# Fitting a minibinder to a methionine-rich surface

A methionine, flanked by another methionine and a phenylalanine, marked this site on the sterol-binding protein of *Sulfuriferula* sp. AH1. The starting design, a 64-residue minibinder, faced it with its first and third helices.

Target sequence: MKSLTLFSGLMLSAFAGTATAAPVLMSAEWAAQACEAFNKNPKLTDGLGGKWIGNNKGRGYKVIHLYRSDCENSPQVEMRISDKNGKALCTYGGKIEMAKLDSGADYLMYATTEKWHEMGAGEYGPMKAMMFGRLQFQGPKWEAMSVMTPFEQFLLLAGQVPSTETSCPK

Starting binder: DNEEEIRELKKNMRKWARELYEEGHISEEAYRRLMELADKGEMEKWWSTALEAYEENKKRKARQ

The predicted pose of the binder on its target:
């Protein structure tokens, strides 16, 4: 009967609040959780609002693909950020659904596991990450430069969302 | 290696400056200045110069 609370929230209170293992960093499951975390952060939803999210080629959304470059043969993941009345809301996180990226609106971002960890821990911001080649990215350069603060918040998702880093996404 | 990182830094600054210019975001004069800063590895100065150049170019176009 004390197993009435077999989960005994007490032994789980330490972290994600689920009894399952944390998702693999940059897996589809991680991307879904990162999408939820995105929407809980006004620095992202407001900071990427307006002009950034408005530059979407009339589609109503922008696409971000992510992967760990030291994970050979692992699939990339997708986060889709939609324009909701001028706010930037993540409406999808998971497996790639939008295979073709628009170079004027969409982003591909990749780094080694170690570099994702460092950026997620806030060891340096996006300017150093990009210029020293620690974060590789494809997308509109001037646009990225204009949103450095929200961009930093986006990179911090890699540390904010609990994940395991010892295996590669499948 | 510190040398490899600096090489990557300069390469990226040059690539970004070229892209900003080719896409019409900065003037030719600003592009040349950014290329000089990239050759010297002056990341902080390069960055501030690029932002200023973008804003100046945007203001110039708005005045027509």
């Amino acid at each position: 009967m004390k197993s009435l609370t077999l989960f005994s929230g007490l032994m789980l209170s330490a972290f994600a609040g689920t009894a399952t293992a944390a998702p693999v960093l940059m897996s589809a499951e991680w991307a879904a959780q990162a999408c939820e975390a995105f929407n809980k952060n006004p620095k992202l939803t407001d900071g990427l609002g307006g002009k950034w999210i408005g530059n979407n080629k009339g589609r109503g959304y922008k696409v971000i693909h992510l992967y760990r470059s030291d994970c050979e043969n692992s699939p990339q993941v997708e986060m889709r950020i939609s324009d909701k009345n001028g706010k930037a809301l993540c409406t999808y996180g998971g497996k790639i659904e939008m295979a073709k990226l628009d170079s004027g609106a969409d982003y591909l971002m990749y780094a080694t596991t170690e570099k994702w960890h460092e950026m997620g821990a806030g060891e340096y911001g996006p300017m150093k990450a990009m210029m020293f080649g620690r974060l590789q990215f494809q997308g509109p350069k001037w646009e990225a430069m204009s949103v450095m603060t929200p961009f930093e918040q986006f990179l911090l998702l890699a540390g904010q969302v609990p994940s395991t880093e010892t295996s590669c996404p499948k | 290696d510190n040398e490899e990182e600096i090489r990557e830094l300069k390469k990226n600054m040059r690539k970004w400056a070229r892209e900003l210019y080719e896409e019409g975001h900065i003037s030719e004069e600003a592009y040349r200045r950014l290329m000089e800063l990239a050759d010297k590895g002056e990341m902080e100065k390069w960055w501030s110069t690029a932002l200023e150049a973008y804003e100046e170019n945007k203001k110039r176009k708005a005045r027509q």

All structures and binding effects described here were computed, and none was measured. Each mutant was made from the running best, initially the starting design, and replaced it only if predicted to bind better. Mutations always refer to the binder.

## The hydrophobic contacts and their borders

L9V shortened binder Leu9, which lay against target Met131 and Phe132. With L9V in place, the binder appeared in the model to underperform the running best by a wide margin. No reliable pose emerged. Valine has less reach than leucine and favors helices less, and either could have mattered.

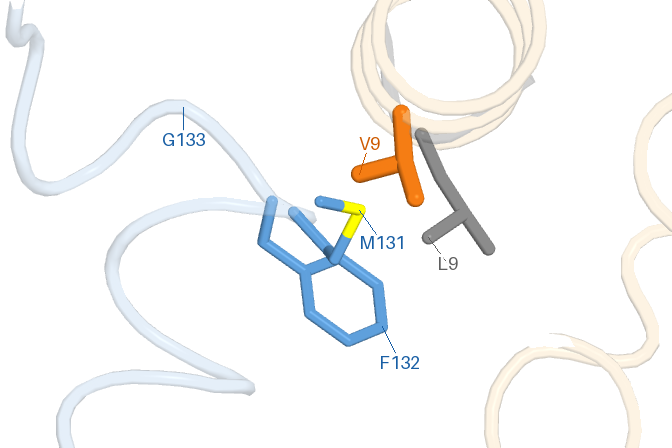
L9V, overlaid on the earlier design's pose beside target Met131, Phe132 and Gly133, with the old side chain gray, the new one orange and target residues blue. These views use one predicted model apiece and draw its polar contacts as dashes; the text counts only contacts that most of the models share.

L20Y/E44N changed binder Leu20, which rested on target Trp142, and Glu44, which grazed target Met127. There was reason to expect that the pair made binding weaker. The mutant could not be placed with confidence. Tyrosine may have crowded Trp142, although the two mutations were not separated.

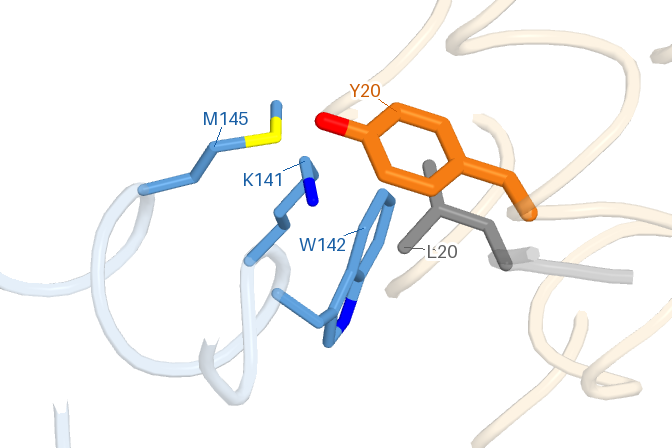
L20Y near target Lys141, Trp142 and Met145.

E5S/L51T replaced binder Glu5, which touched target Phe132 and formed a salt bridge with Arg134, and Leu51, which brushed target Met145. With both introduced, predicted affinity fell. The pose became uncertain, and either the removal of the charge or the placement of a β-branched threonine in a helix could have contributed.

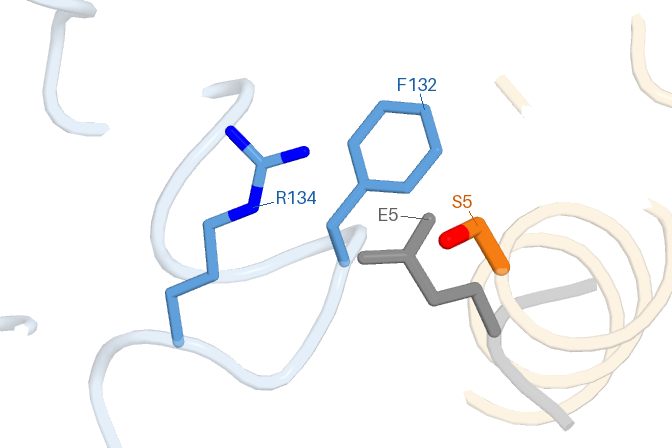
E5S beside target Phe132 and Arg134.

N12V/M43A altered binder Asn12, which hydrogen-bonded to the backbone of target Met131, and Met43, which lay across target Met127, Lys128, Met131 and Phe132. Built from the running best, this mutant was predicted to be the weaker binder. It had no dependable pose. Valine's side chain cannot form hydrogen bonds and alanine covers little surface, so both mutations were plausible causes.

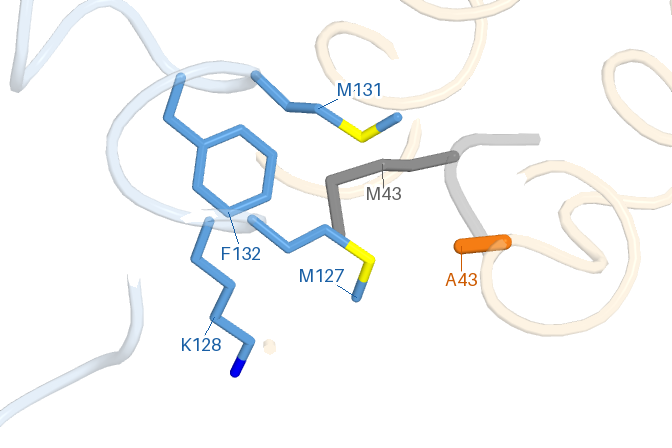
M43A facing target Met127, Lys128, Met131 and Phe132.

E44N/A50K changed binder Glu44 and Ala50, in marginal contact with target Met127 and Met145, respectively. Predicted binding after these mutations deteriorated. Asn44 still only grazed Met127, while Lys50 now leaned on Met145, so the contacts did not explain the decline.

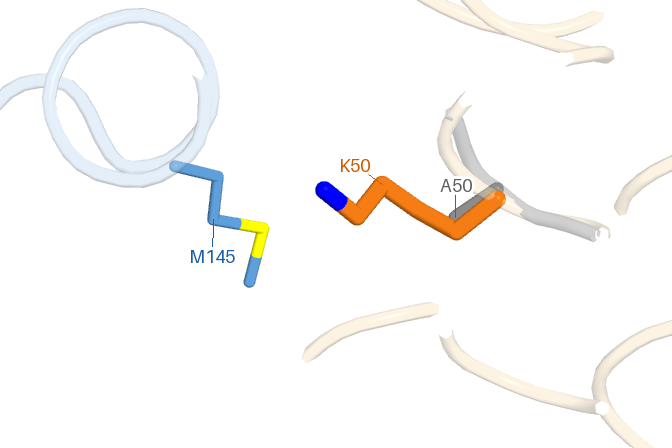
A50K next to target Met145.

L9Y/A50D enlarged binder Leu9, over target Met131 and Phe132, and put an acid in place of Ala50, near target Met145. Modelled in complex with the target, the mutant was seemingly no different as a binder. Tyr9 kept both partners and gained a backbone-to-backbone hydrogen bond with Met131, which binder Met13 now touched too, while Asp50 met Met145. Binder Trp16, Met43 and Trp47 lost contact with target Phe137, Lys128 and Met131, respectively, perhaps cancelling the gains.

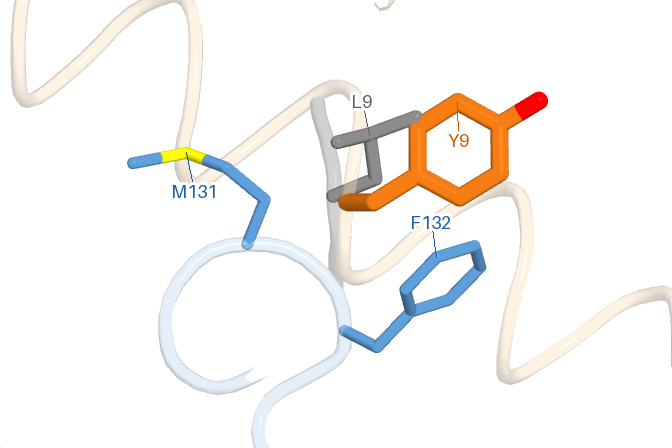
L9Y against target Met131 and Phe132.

## The charged rim

E52K reversed the charge of binder Glu52, which had no lasting contact with the target. With E52K in place, the binder appeared in the model to fall short of the running best. Its pose was uncertain, and no direct contact accounted for the result.

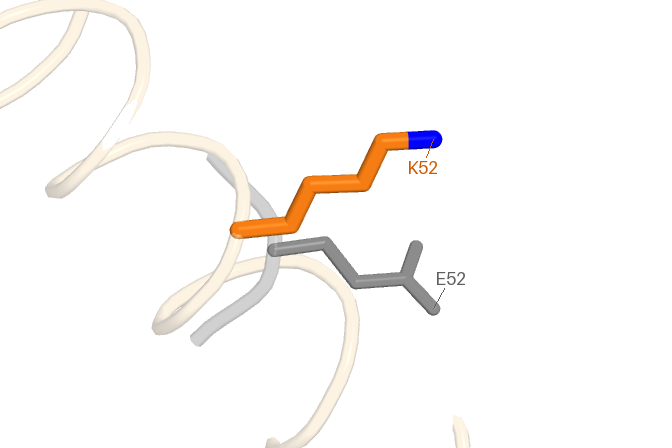
E52K, with no target residue close enough to be drawn.

E19F replaced binder Glu19, which lay along target Lys141 and formed a salt bridge with it. There was reason to expect that E19F made binding much weaker. No convincing complex was found. Phenylalanine removed the charge pair and added a bulky nonpolar ring, and either might have been costly.

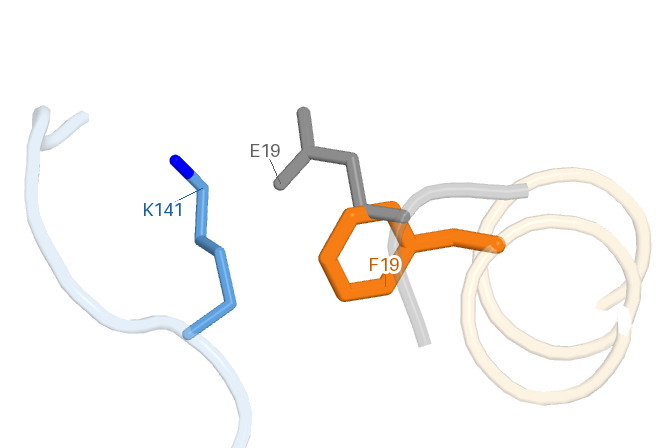
E19F beside target Lys141.

## Around target Met127 and Lys141

E5S/M43L removed binder Glu5 from target Phe132 and Arg134 and changed Met43, which spanned target Met127, Lys128, Met131 and Phe132. With these mutations introduced, predicted affinity rose sharply, and the mutant became the running best. Ser5 only skimmed Phe132, Leu43 settled on Met127 and Met131, and binder Met13 reached Met131. Leucine, less flexible than methionine, may have fitted at a smaller entropic cost, though neither mutation was tested alone. The Arg134 salt bridge was evidently dispensable in this combination.

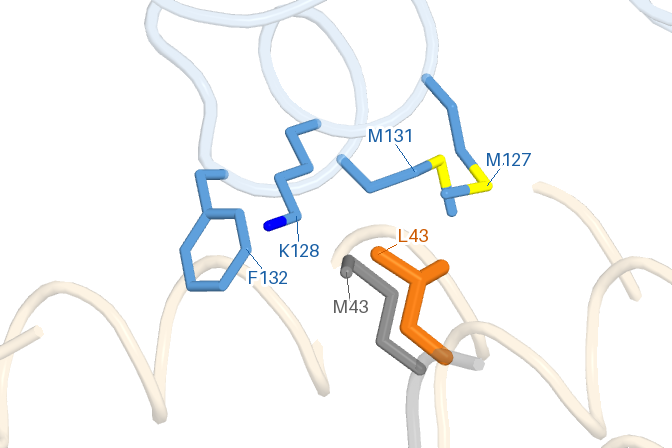
M43L facing target Met127, Lys128, Met131 and Phe132.

E44R reversed the charge of binder Glu44, at the fringe of target Met127. Built from the new running best, this mutant was predicted to be neither stronger nor weaker. Arg44 sat near the like-charged target Lys128, but such long, flexible side chains can probably keep their charges apart.

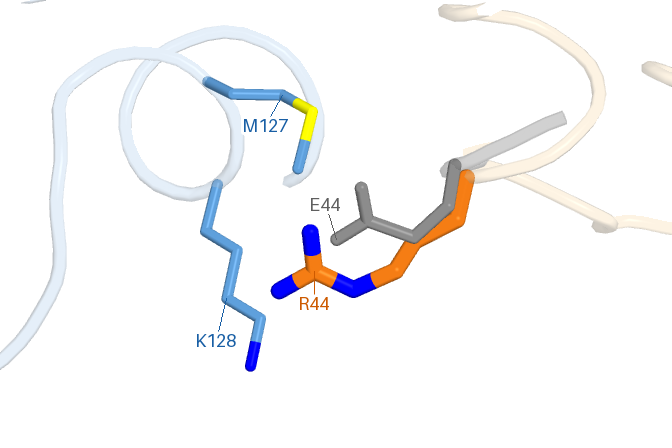
E44R near target Met127 and Lys128.

E19S shortened binder Glu19, the salt-bridge partner of target Lys141. Predicted binding after E19S remained comparable. Ser19 still touched Lys141 and binder Leu43 reached target Lys128, while binder Met13 and Leu51 slipped off Met131 and Met145. The salt bridge thus seemed optional, suggesting that E19F had suffered from its ring, although that mutant had a different parent.

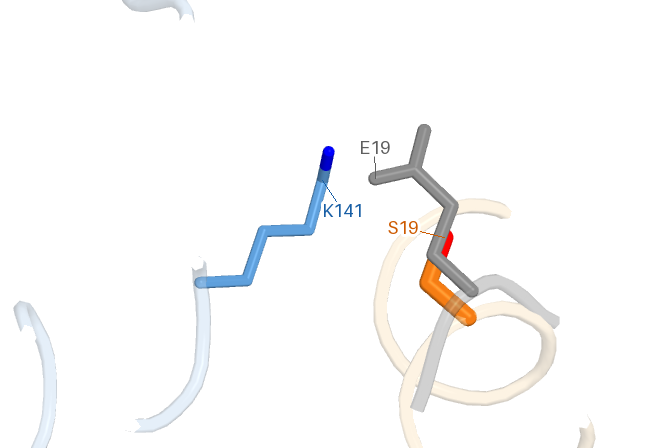
E19S beside target Lys141.

## The aromatic contacts and their surroundings

W16F reduced the ring system of binder Trp16, which touched target Met130, Met131, Phe137, Lys141 and Met145. Modelled with the target, the mutant was seemingly a far weaker binder. It lacked a trustworthy pose. Methionines pack well against a broad indole, and a phenyl ring probably could not span the same surface.

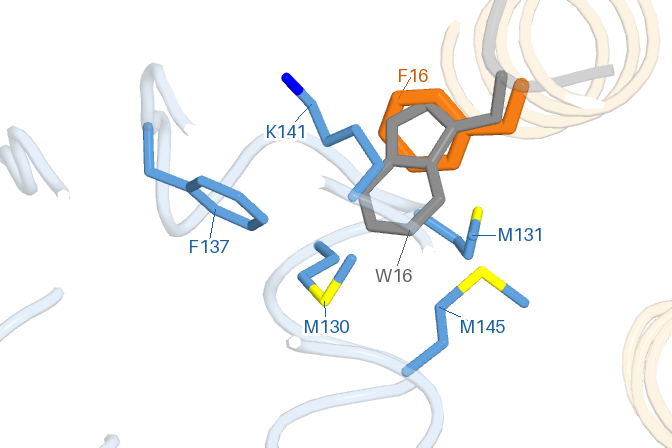
W16F among target Met130, Met131, Phe137, Lys141 and Met145.

L9Y/E55Y placed tyrosines at binder Leu9, on target Met131 and Phe132, and Glu55, which grazed target Trp142. With both in place, the binder was predicted to underperform the running best badly. Tyr9 kept its partners, and Tyr55 only brushed Trp142 and Ser146. Binder Trp46 gained target Met145 as Met13 lost Met131. These shifts explained little, and since Tyr9 had been tolerated in another combination, it could not be blamed alone.

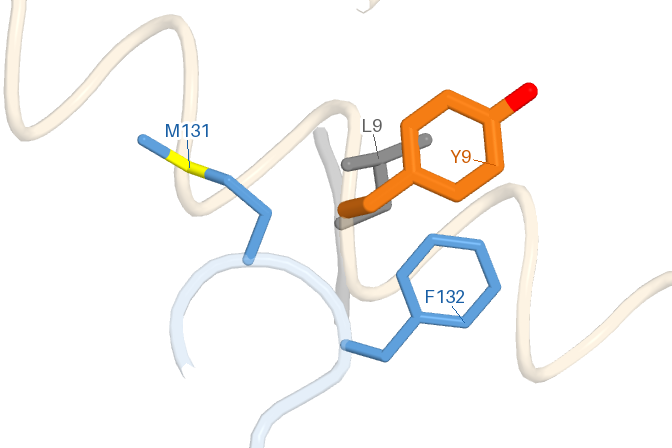
L9Y over target Met131 and Phe132.

Y21F removed the hydroxyl of binder Tyr21, which made no persistent contact with the target. There was reason to expect that Y21F made binding stronger, and it was carried forward into the running best. Phe21 also stayed clear of the target, but binder Leu43 now reached target Phe132. The benefit was presumably indirect, perhaps through packing between the binder's own helices.

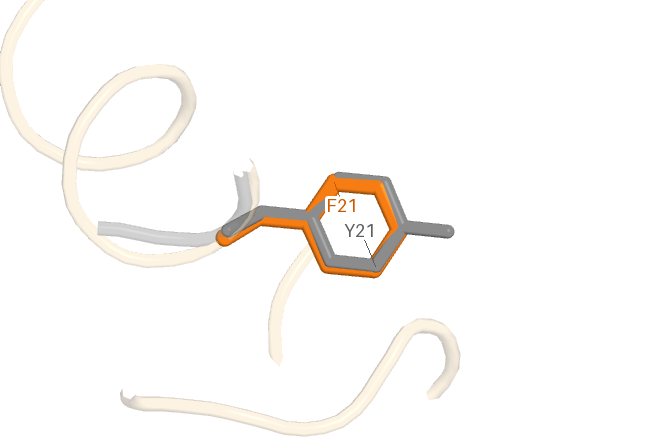
Y21F, with no target residue near enough to be shown.

## Target Trp142, Met145 and the neighboring Met131 patch

H25F/L51K changed binder His25, a loop residue on target Trp142, and Leu51, which by now lay on both Trp142 and Met145. With the pair introduced, predicted affinity fell steeply. Phe25 and Lys51 both touched Trp142, but position 51 lost Met145 and binder Leu43 lost Phe132. Binder Asp1 gained a salt bridge with target Arg134. A charge may have suited the nonpolar setting of position 51 poorly, though H25F could have shared the blame.

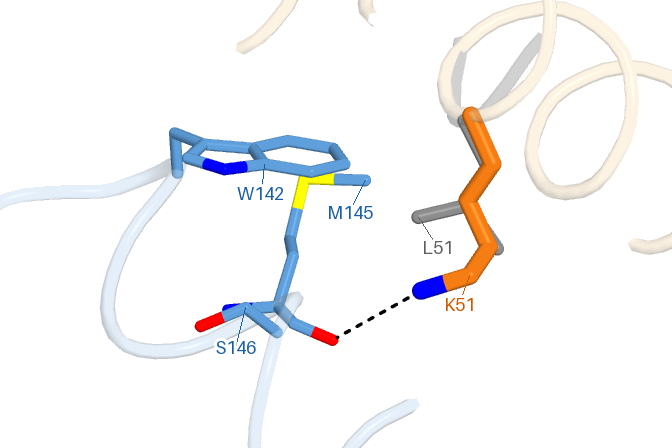
L51K near target Trp142, Met145 and Ser146.

L9N/E19R replaced binder Leu9, on target Met131 and Phe132, and Glu19, paired with target Lys141. Built from the running best, this mutant was predicted to be much the weaker binder. It could not be docked reliably. Asparagine brought a polar amide to a hydrophobic patch and arginine set one positive charge beside another, so either could have been responsible.

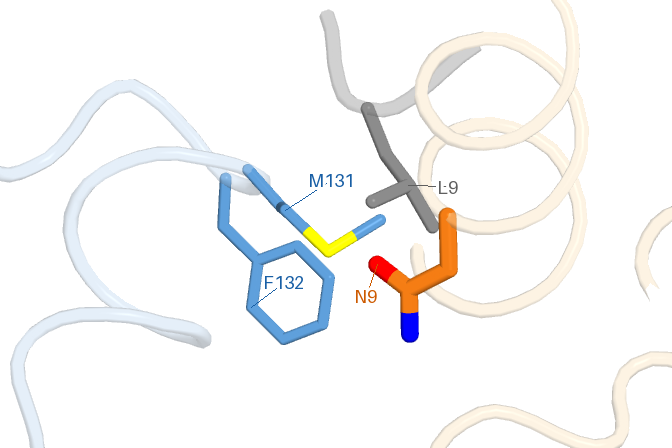
L9N against target Met131 and Phe132.

L20Q/L51F altered binder Leu20 and Leu51, which both touched target Trp142, the latter also Met145. Predicted binding after these mutations deteriorated markedly. Gln20 merely grazed Lys141, and Phe51 lay on Met145 and Ser146. Binder His25 also left Trp142, and Glu19 no longer packed against Lys141. Uncovering Trp142 probably outweighed the new contacts of binder Ser5 with Phe132 and Trp47 with Met130.

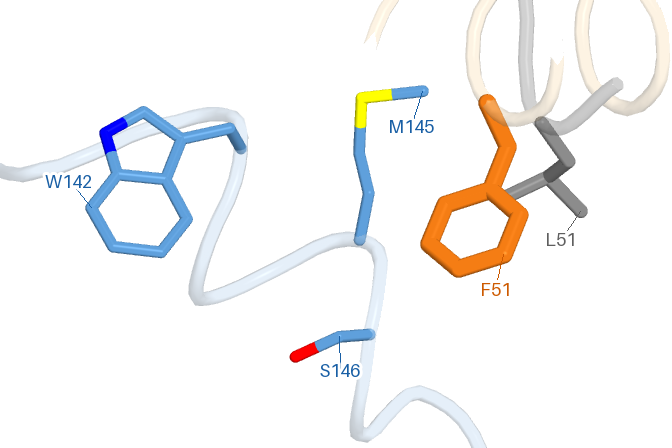
L51F near target Trp142, Met145 and Ser146.

E8R/L43E changed binder Glu8, which skimmed target Met131, Phe132, Gly133 and Gln136, and Leu43, which covered target Met127, Met131 and Phe132. Modelled with the target, the mutant was seemingly a far poorer binder. No pose was well supported. Burying a carboxylate among nonpolar side chains was the likelier cause, although E8R was not tested separately.

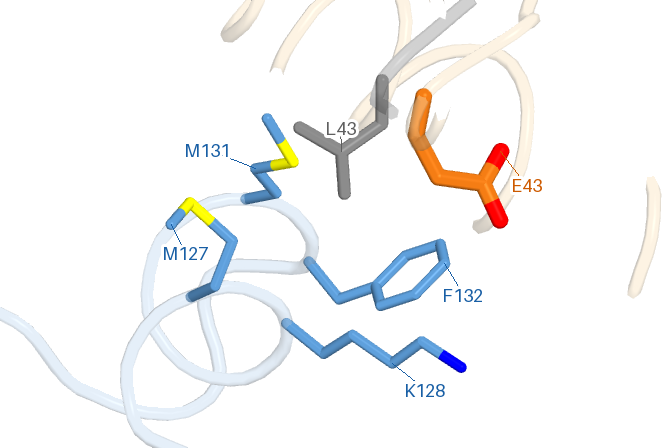
L43E facing target Met127, Lys128, Met131 and Phe132.

M13Q/Y54I replaced binder Met13, on target Met131, and Tyr54, which lay against target Trp142 and hydrogen-bonded to it. With both in place, the binder was predicted to outbind the running best, and both were kept. Gln13 retained Met131, while Ile54 gave up the hydrogen bond but touched both Trp142 and Met145. Binder Ser5 and Glu8 settled on target Phe132, and Leu51 left Trp142. Isoleucine may have fitted the nonpolar surface better, but the credit belonged to the pair.

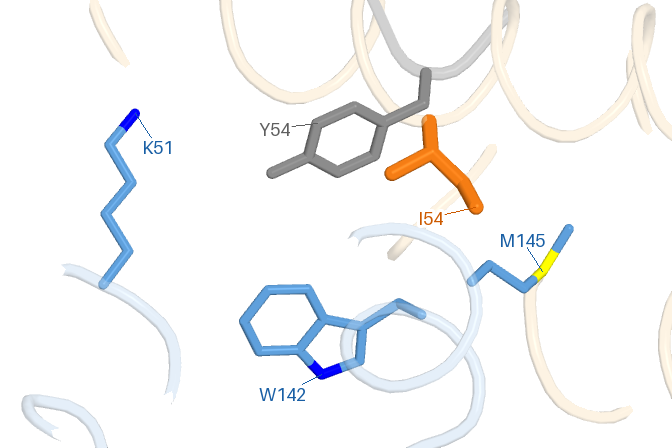
Y54I near the target's Lys51, Trp142 and Met145.

## The interface as a whole

The best design overall carried E5S/M13Q/Y21F/M43L/Y54I. It had a confidently modelled interface and was predicted to bind far better than the starting design.

Final binder: DNEESIRELKKNQRKWARELFEEGHISEEAYRRLMELADKGELEKWWSTALEAIEENKKRKARQ

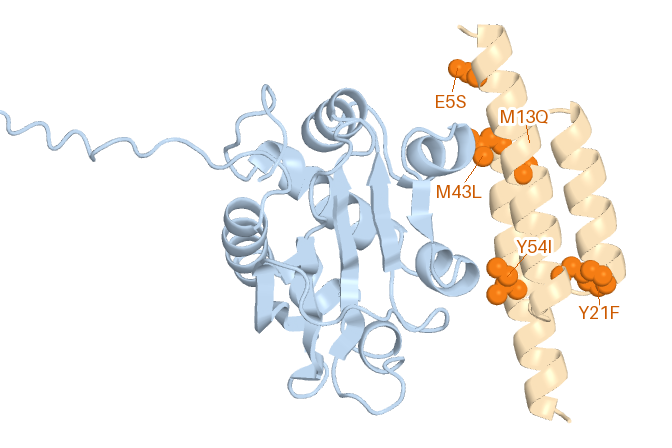
The final complex, with the target pale blue, the binder pale orange and the side chains that differ from the start as orange spheres.

The predictions favored nonpolar cover for target Met127, Met131, Phe132, Trp142 and Met145. Binder position 16 needed the breadth of tryptophan, and position 9 did well with leucine and poorly with valine. Trp47 and the hydrogen bond from Asn12 to the target backbone persisted in the final model, although Trp47 was never varied and Asn12 never alone. On the evidence of paired mutations, leucine suited positions 20, 43 and 51, and isoleucine suited position 54. Away from the target, phenylalanine was preferred to tyrosine at position 21.

Charge pairing at the rim appeared less important, since positions 5 and 19 accepted serine and position 44 accepted arginine. The predictions argued against shrinking residues 9 or 16, placing phenylalanine at 19 or lysine at 52, and, less certainly, putting polar or charged side chains at 9, 20, 43 or 51.